# Antibody Fv design against CcgAII

The starting Fv covered a mixed surface on the CcgAII protein of Enterobacteriaceae: a hydrophobic patch formed by a short loop and its flanking helices, with mostly acidic residues on either side. All structures and binding effects described here came from computational models, and none was measured in an experiment.

Target sequence: MSDTVLDNNLRTQFNDISKRIMPMCGLIYELYQQRFSVEIDSVIDALPIAEREFALELARNEFDYLSLSERETQIQDFREDGLCSHGLDPDCCPCGCGM

Starting design: VH: QVQLQQSGPELVRPGASVKISCKASGYPSTSYWMNWVKQRPGQGLEWIGWIGSNGKFNKYNEKFKGKATLTVDKSSSTAFMQLSSLTSEDSAVYFCATFYLSRSNYWGQGTTVTVSS VL: DIVMTQAAFSNPVTLGTSASISCRSSKSVLLDDGLILLYWYLQRPGQSPQLLIYRASHRASGVPDRFSGSGSGTDFALRISRVEAEDVGVYYCGQGVQFQMTFGTGTKLELK

Predicted structure:
Amino acid sequence: MSDTVLDNNLRTQFNDISKRIMPMCGLIYELYQQRFSVEIDSVIDALPIAEREFALELARNEFDYLSLSERETQIQDFREDGLCSHGLDPDCCPCGCGM
Amino acid sequence: QVQLQQSGPELVRPGASVKISCKASGYPSTSYWMNWVKQRPGQGLEWIGWIGSNGKFNKYNEKFKGKATLTVDKSSSTAFMQLSSLTSEDSAVYFCATFYLSRSNYWGQGTTVTVSS
Amino acid sequence: DIVMTQAAFSNPVTLGTSASISCRSSKSVLLDDGLILLYWYLQRPGQSPQLLIYRASHRASGVPDRFSGSGSGTDFALRISRVEAEDVGVYYCGQGVQFQMTFGTGTKLELK
Repeated sequence: MSDTVLDNNLRTQFNDISKRIMPMCGLIYELYQQRFSVEIDSVIDALPIAEREFALELARNEFDYLSLSERETQIQDFREDGLCSHGLDPDCCPCGCGM
Repeated sequence: QVQLQQSGPELVRPGASVKISCKASGYPSTSYWMNWVKQRPGQGLEWIGWIGSNGKFNKYNEKFKGKATLTVDKSSSTAFMQLSSLTSEDSAVYFCATFYLSRSNYWGQGTTVTVSS
Repeated sequence: DIVMTQAAFSNPVTLGTSASISCRSSKSVLLDDGLILLYWYLQRPGQSPQLLIYRASHRASGVPDRFSGSGSGTDFALRISRVEAEDVGVYYCGQGVQFQMTFGTGTKLELK
């Protein structure tokens, strides 16, 4: 697969993921970054090893992707603000983060 | 401390275009969505759209598609809104606004656009 | 699109008494994960909107505890205990579901 075709295919896929996830996050950008980046990790893990660095750079440069360690840092900021790791009120989080 | 500083008032003629700016400073993240809101004299708040700080994503209220064009300059942390084909209905105060997490809103001071012949 | 409905005027109130402002949405303002994206704003004359309440019932930083929000589903209310002169202005509800903002038409708080 040529670099141009890989670029276009990944860019299309990342755009589709972004458009699906954004409405689920309301207007909370940090929640979008968390959820988008989790999905991007799954996409990258399914790619051939040779393509992964290109995909990661595209996600980071054009889609505001956060690595796992960057997301863990951001989750600490949520906790300091009194929110769960999903950016929600701990008592209302469907994942049970209030425990 | 987050501050959104908007450009000054504009007096323009019908049929012209105007571009107003909103500079963000002190924001905890380099990534956010900048919203734009219209308020005509004596009337309520009307959402125009938002643009992401990376310039890649945006969303418009259908009423403003073709009227408003949202852009950003990431290097200067400045968002812009261009209003085209101005009429008297476009005379309003325009606000930029952004959120941080679920509990913080920041609003610019507003930019008055007056369209008169 | 979600329509947010407010009465144009509150019932007039005397300083030091309570006021209640209602907001109704045409559809749920609940995200799938249980987050209620309903906001209350105060706009005083000549000023930008000021956030009072987020997630229907949580006070924003620096907002006095005489402001409280309640409601669920499609029916929401802002209550102001011990109304002060500085509380005069227009109150807007807003929602952030569907990745856009929608505002109510605003309710003007009137004093007797």

Binder residues carry H: for the heavy chain or L: for the light chain, and target residues have no prefix. Numbering runs sequentially along each chain and follows no antibody scheme. Each variant was built from and compared with the reference, meaning the best design up to that point. Swaps came in pairs, so their individual effects could only be inferred.

Variant 1. H:S102R + H:R103Q was predicted to bind more weakly than the starting design. In CDR-H3, H:S102 had only grazed I28 and L83, while H:R103 had formed a salt bridge with D81 and a hydrogen bond to its backbone. The variant could not be placed reliably on the target, so its contacts were unknown. Glutamine lacks the charge for that salt bridge, which may have contributed.

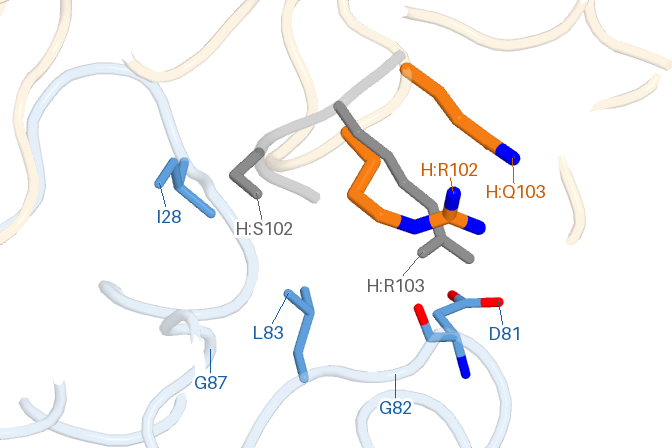
H:S102R + H:R103Q near I28, D81 and L83, with the variant laid onto the earlier pose, old side chains in gray, new ones in orange and target residues in blue. Each close-up shows one of several predicted models, with close polar atoms joined by dashes; the text follows the consensus of the predictions, so the two can differ.

Variant 2. With H:W33F + L:G96A, computed binding went up. The smaller ring in CDR-H1 gave up Y32 but stayed against M22, L27 and Y29. In CDR-L3, the added methyl group turned a glancing approach to L27 into a packing contact. H:W50 also reached L27, although L:M101 left it. A closer nonpolar fit around this leucine may explain the gain, and both swaps entered the reference.

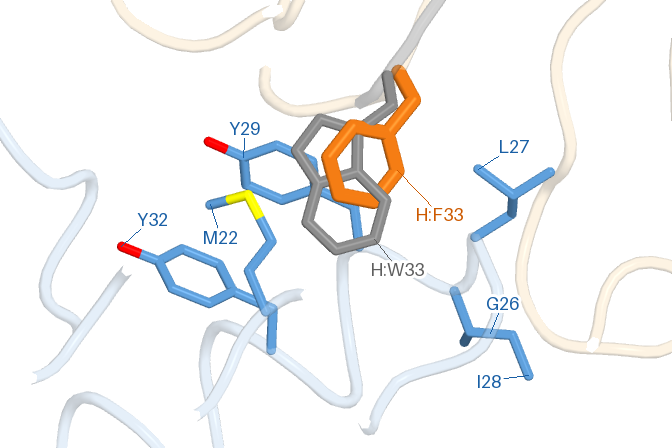
H:W33F beside M22, L27, Y29 and Y32.

Variant 3. H:S102P + L:L37T was predicted to bind far worse and was dropped. In the reference, H:S102 lay against I28 and hydrogen-bonded to D81 through both backbone and side chain. Proline, which has neither an amide hydrogen nor a hydroxyl, contacted L83 instead. The shorter threonine in CDR-L1 nearly lost touch with G26. The pose shifted and H:Y100 and H:L101 let go of D77, suggesting a wider disturbance of CDR-H3.

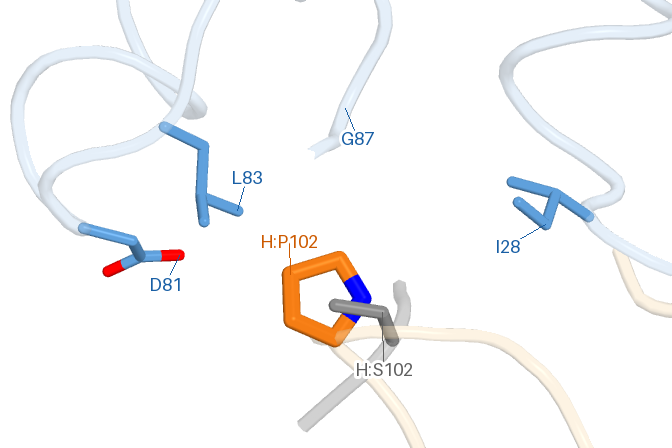
H:S102P with I28, D81 and L83.

Variant 4. H:N54Y + L:A96Y left computed binding about the same, and the reference stood. In CDR-H2, tyrosine traded the asparagine's hydrogen bond to D64 for broader contact with R60, N61 and D64. L:Y96 stayed against L27 and added a backbone hydrogen bond to it, while H:F33 lost M22. Both sites apparently had room for a ring, with gains and losses perhaps cancelling.

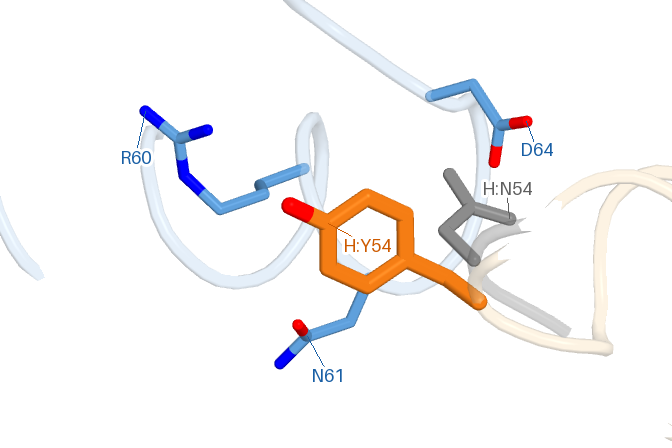
H:N54Y near R60, N61 and D64, with the old binder laid onto the new pose.

Variant 5. H:S31L + H:F33L was roughly level with the reference by the score and was not kept. H:L31 touched Y29 as the serine had. H:L33 also held Y29 but no longer reached M22 or L27, while H:F57 picked up Y29 and Y32. An aromatic ring at H:33 thus seemed dispensable when the side chain remained hydrophobic and a neighbor could compensate.

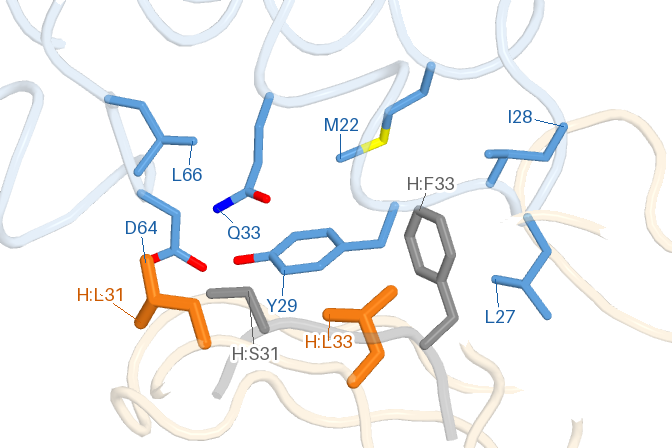
H:S31L + H:F33L with M22, L27 and Y29.

Variant 6. H:F99Y + H:S102D was expected to hurt binding and was set aside. The tyrosine preserved the phenylalanine's contact with L27. The aspartate remained against I28 but lost the serine's hydrogen bonds to D81, and the CDR-H3 contacts with D77 disappeared too. A new negative charge near these acidic residues was a plausible cause, though the added hydroxyl at H:99 could not be excluded.

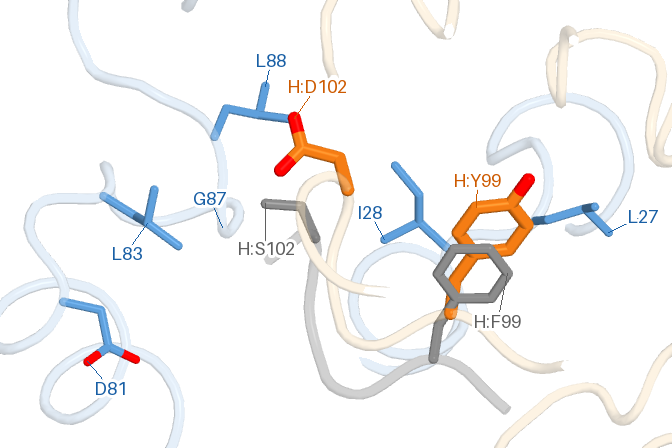
H:F99Y + H:S102D near L27, I28 and D81.

Variant 7. Computed binding went down with H:S102Y + L:L31M, so neither swap was retained. H:Y102 spread across I28, D81 and L83, keeping the backbone hydrogen bond to D81 but losing the side-chain one. In CDR-L1, methionine held M24 but gave up the leucine's contact with C25, and H:F99 came away from L27. The added bulk apparently did not make up for a looser hold on the central loop.

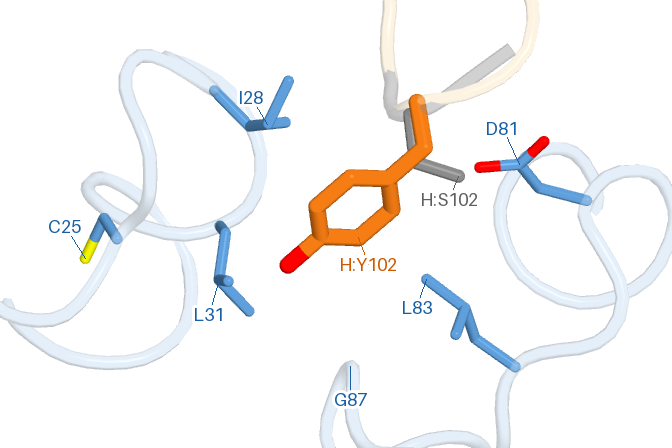
H:S102Y among I28, D81 and L83.

Variant 8. H:F33N + H:N54D was far inferior by the score and was discarded. Asparagine at H:33 retained Y29 but lost M22 and L27. Leucine had lost the same contacts in variant 5 without a net penalty, so any cost here more likely came from polarity. Meanwhile, H:D54 replaced a hydrogen bond to D64 with a like charge beside it. Either mismatch, or both, could have driven the drop.

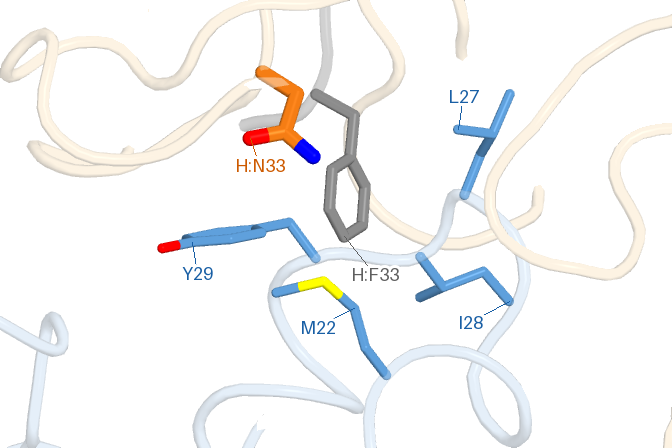
H:F33N with M22, L27 and Y29.

Variant 9. H:Y100H + L:R55H was predicted to bind much more weakly, leaving the reference unchanged. H:Y100 had rested against E30 and hydrogen-bonded to D77, whereas histidine only brushed E30. In CDR-L2, L:R55 had reached L83 and the backbone of D81, but its replacement contacted C92 instead. H:S102 also lost its bonds to D81. The shorter, largely uncharged histidines seemed poorly suited to holding this acidic helix.

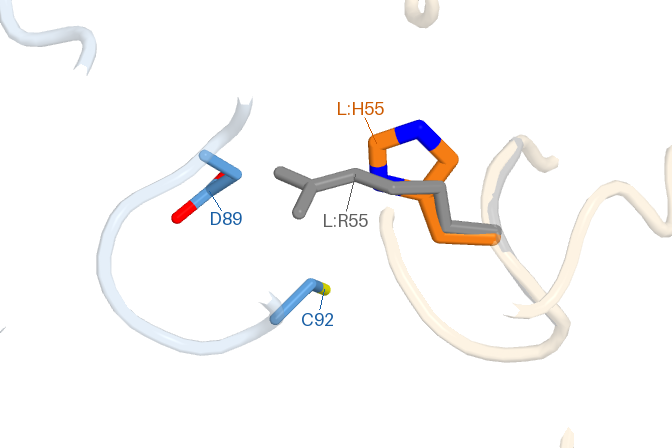
L:R55H near D89 and C92, with the old binder laid onto the new pose.

Variant 10. For H:F33E + H:F99L, computed binding went down sharply, and the pair was rejected. Both phenylalanines had touched L27, and neither replacement did. H:E33 kept Y29 but brought a negative charge close to E30, while H:L99 made only faint contact with E30. The pose moved, plausibly because the hydrophobic center had lost cover and acquired a repulsive charge pair.

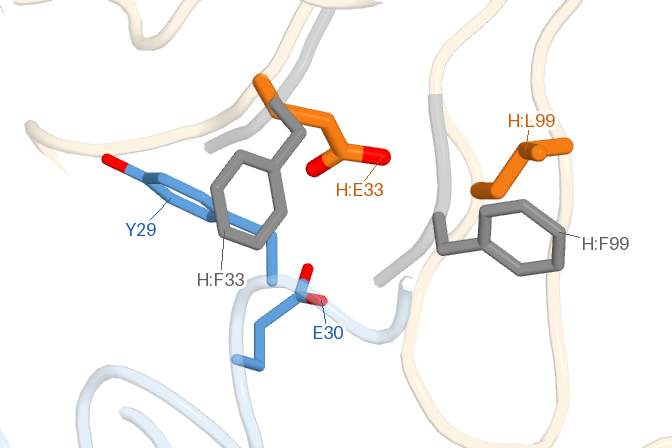
H:F33E + H:F99L beside Y29 and E30, with the old binder laid onto the new pose.

Variant 11. L:L35I + L:F99Y was predicted to bind about as well as the reference, which stayed in place. In CDR-L1, isoleucine settled against L88, where leucine had only skimmed nearby residues. In CDR-L3, tyrosine kept P23 but lost M22 and L27, and elsewhere H:F57 gained Y32. These conservative swaps appeared merely to redistribute nonpolar contact.

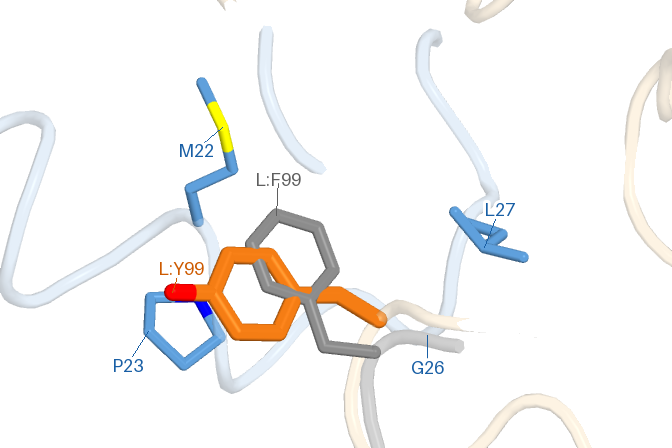
L:F99Y with M22, P23 and L27.

Variant 12. H:S31G + L:Q98T was superior by the score and became the reference. Glycine gave up most of the serine's contact with Y29, but its neighbors engaged: H:S29 lay against E30 and hydrogen-bonded to it, and H:T30 hydrogen-bonded to Q33. Glycine's small size and backbone freedom may have let CDR-H1 settle onto this helix. Neither residue at L:98 touched the target consistently, so the contacts could not explain any contribution from that swap.

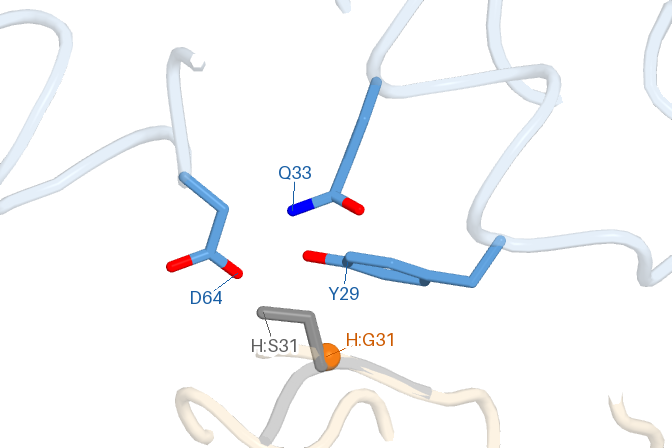
H:S31G near Y29 and Q33.

Variant 13. H:Y100R + H:S102T was predicted to bind worse and was not adopted. Arginine formed a salt bridge with E30 but gave up the tyrosine's hydrogen bond to D77. Threonine touched D81 without reproducing the serine's hydrogen bonds. H:S29 also left E30, and H:L101 left D77. A new charge pair apparently could not offset the loss of this polar network.

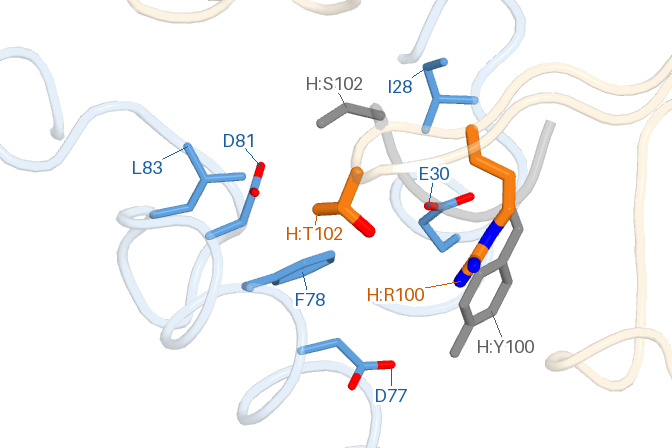
H:Y100R + H:S102T with E30, D77 and D81, the old binder laid onto the new pose.

Variant 14. H:W50G + L:F99I was expected to hurt, and the reference was kept. Removing the CDR-H2 tryptophan ended that position's contact with L27. Isoleucine at L:99 only grazed L27, where phenylalanine had covered M22, P23 and L27. H:W47 reached L27 instead, but the hydrogen bond from H:S29 to E30 was lost. Taking away both rings probably left the hydrophobic patch poorly covered.

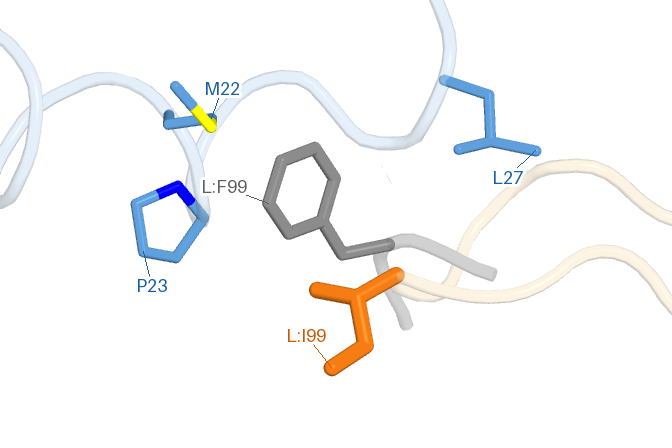
L:F99I with M22, P23 and L27.

Variant 15. L:D32W + L:L35Y made little difference to computed binding and was not carried forward. In CDR-L1, tryptophan exchanged the aspartate's salt bridge with R35 for contact with M24 and L88. Tyrosine, replacing a loosely engaged leucine, lay against L83 and C84 and hydrogen-bonded to the C84 backbone. The new contacts may have simply balanced the lost charge pair.

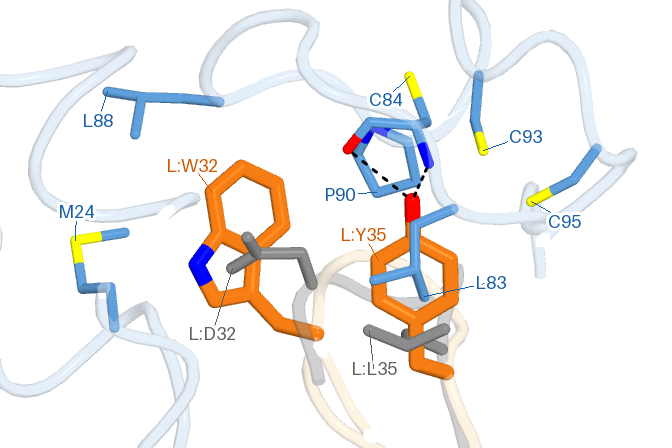
L:D32W + L:L35Y near M24, L83, C84 and L88.

Variant 16. H:G52T + L:D33E was predicted to bind more tightly, and both swaps joined the reference. The CDR-H2 glycine had made no lasting contact, whereas threonine fitted against M22 and Y29. H:W50 gained M22 as well, although L:F99 lost L27. L:D33, paired with R35 in the starting design, by now only brushed C92, and glutamate did the same. Filling space beside the hydrophobic patch was therefore the likelier source of the gain.

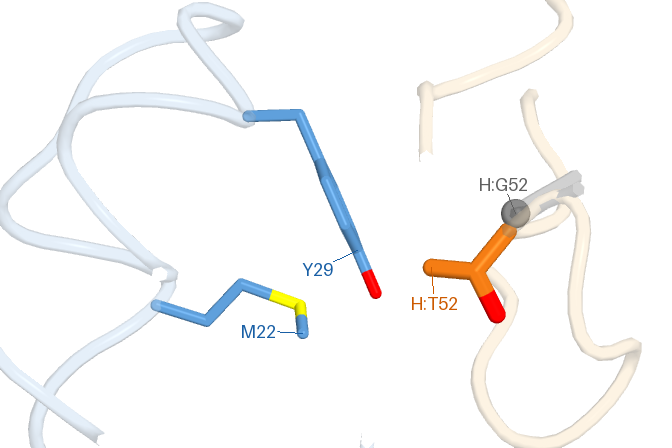
H:G52T beside M22 and Y29.

Variant 17. With H:K56L + H:S102I, computed binding stayed about level, and the reference was unchanged. Leucine in CDR-H2 kept F63 and shed both the lysine's salt bridge with E62 and its unfavorable proximity to R11. Isoleucine traded the serine's hydrogen bonds to D81 for nonpolar contact with I28 and L83. Those bonds thus appeared replaceable, at least in this pairing.

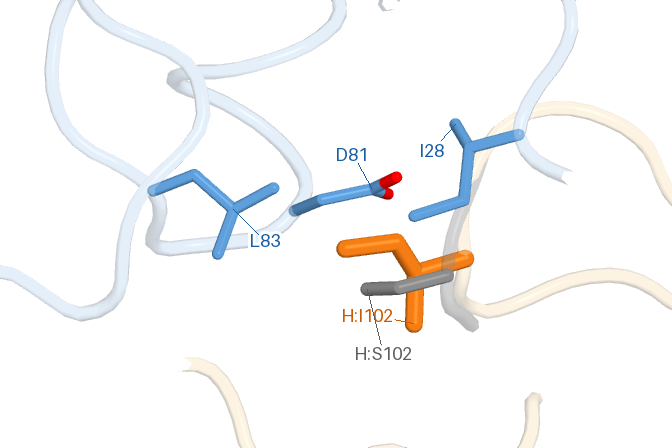
H:S102I with I28, D81 and L83.

The best design overall was variant 16, which carried H:S31G + H:W33F + H:G52T + L:D33E + L:G96A + L:Q98T. It was predicted to bind far better than the starting design, and its interface was modelled with confidence.

Final design: VH: QVQLQQSGPELVRPGASVKISCKASGYPSTGYFMNWVKQRPGQGLEWIGWITSNGKFNKYNEKFKGKATLTVDKSSSTAFMQLSSLTSEDSAVYFCATFYLSRSNYWGQGTTVTVSS VL: DIVMTQAAFSNPVTLGTSASISCRSSKSVLLDEGLILLYWYLQRPGQSPQLLIYRASHRASGVPDRFSGSGSGTDFALRISRVEAEDVGVYYCGQAVTFQMTFGTGTKLELK

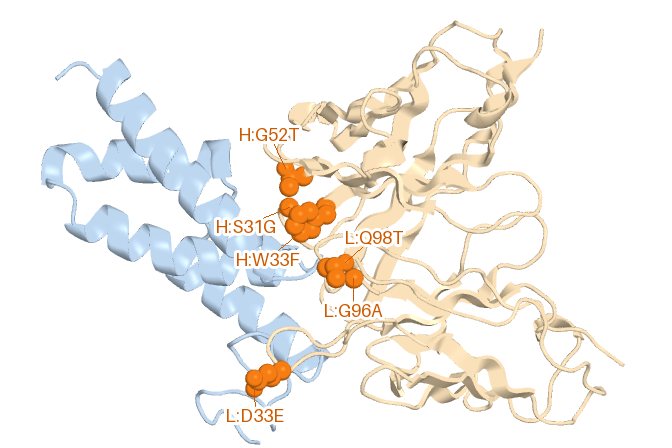
The whole final complex, with the target in pale blue, the binder in pale orange and side chains that differ from the start as orange spheres.

The predictions favored close, largely nonpolar coverage of M22, P23, L27 and Y29. Rings at H:50, H:99 and L:99 and a hydrophobic residue at H:33 supplied most of it, supplemented by small side chains at H:52 and L:96. Glycine at H:31 accompanied hydrogen bonds from H:S29 and H:T30 to E30 and Q33.

On the acidic flanks, the models favored hydrogen-bond donors and positive charge. H:Y100, H:S102, H:R103 and L:R55 held the helix bearing D77, E80 and D81, with H:L101 lying between it and E30. H:N54 and the framework residue H:K74 met D64. Serine was the safest choice at H:102, where only isoleucine appeared in a variant without a predicted loss.

Judging from these paired swaps, the changes to avoid were polar or charged residues at H:33, new acids near E30, D64 or D81, proline at H:102, replacement of H:Y100 and removal of the rings around L27. Added bulk at H:54, L:32 and L:35 was tolerated but brought no predicted gain.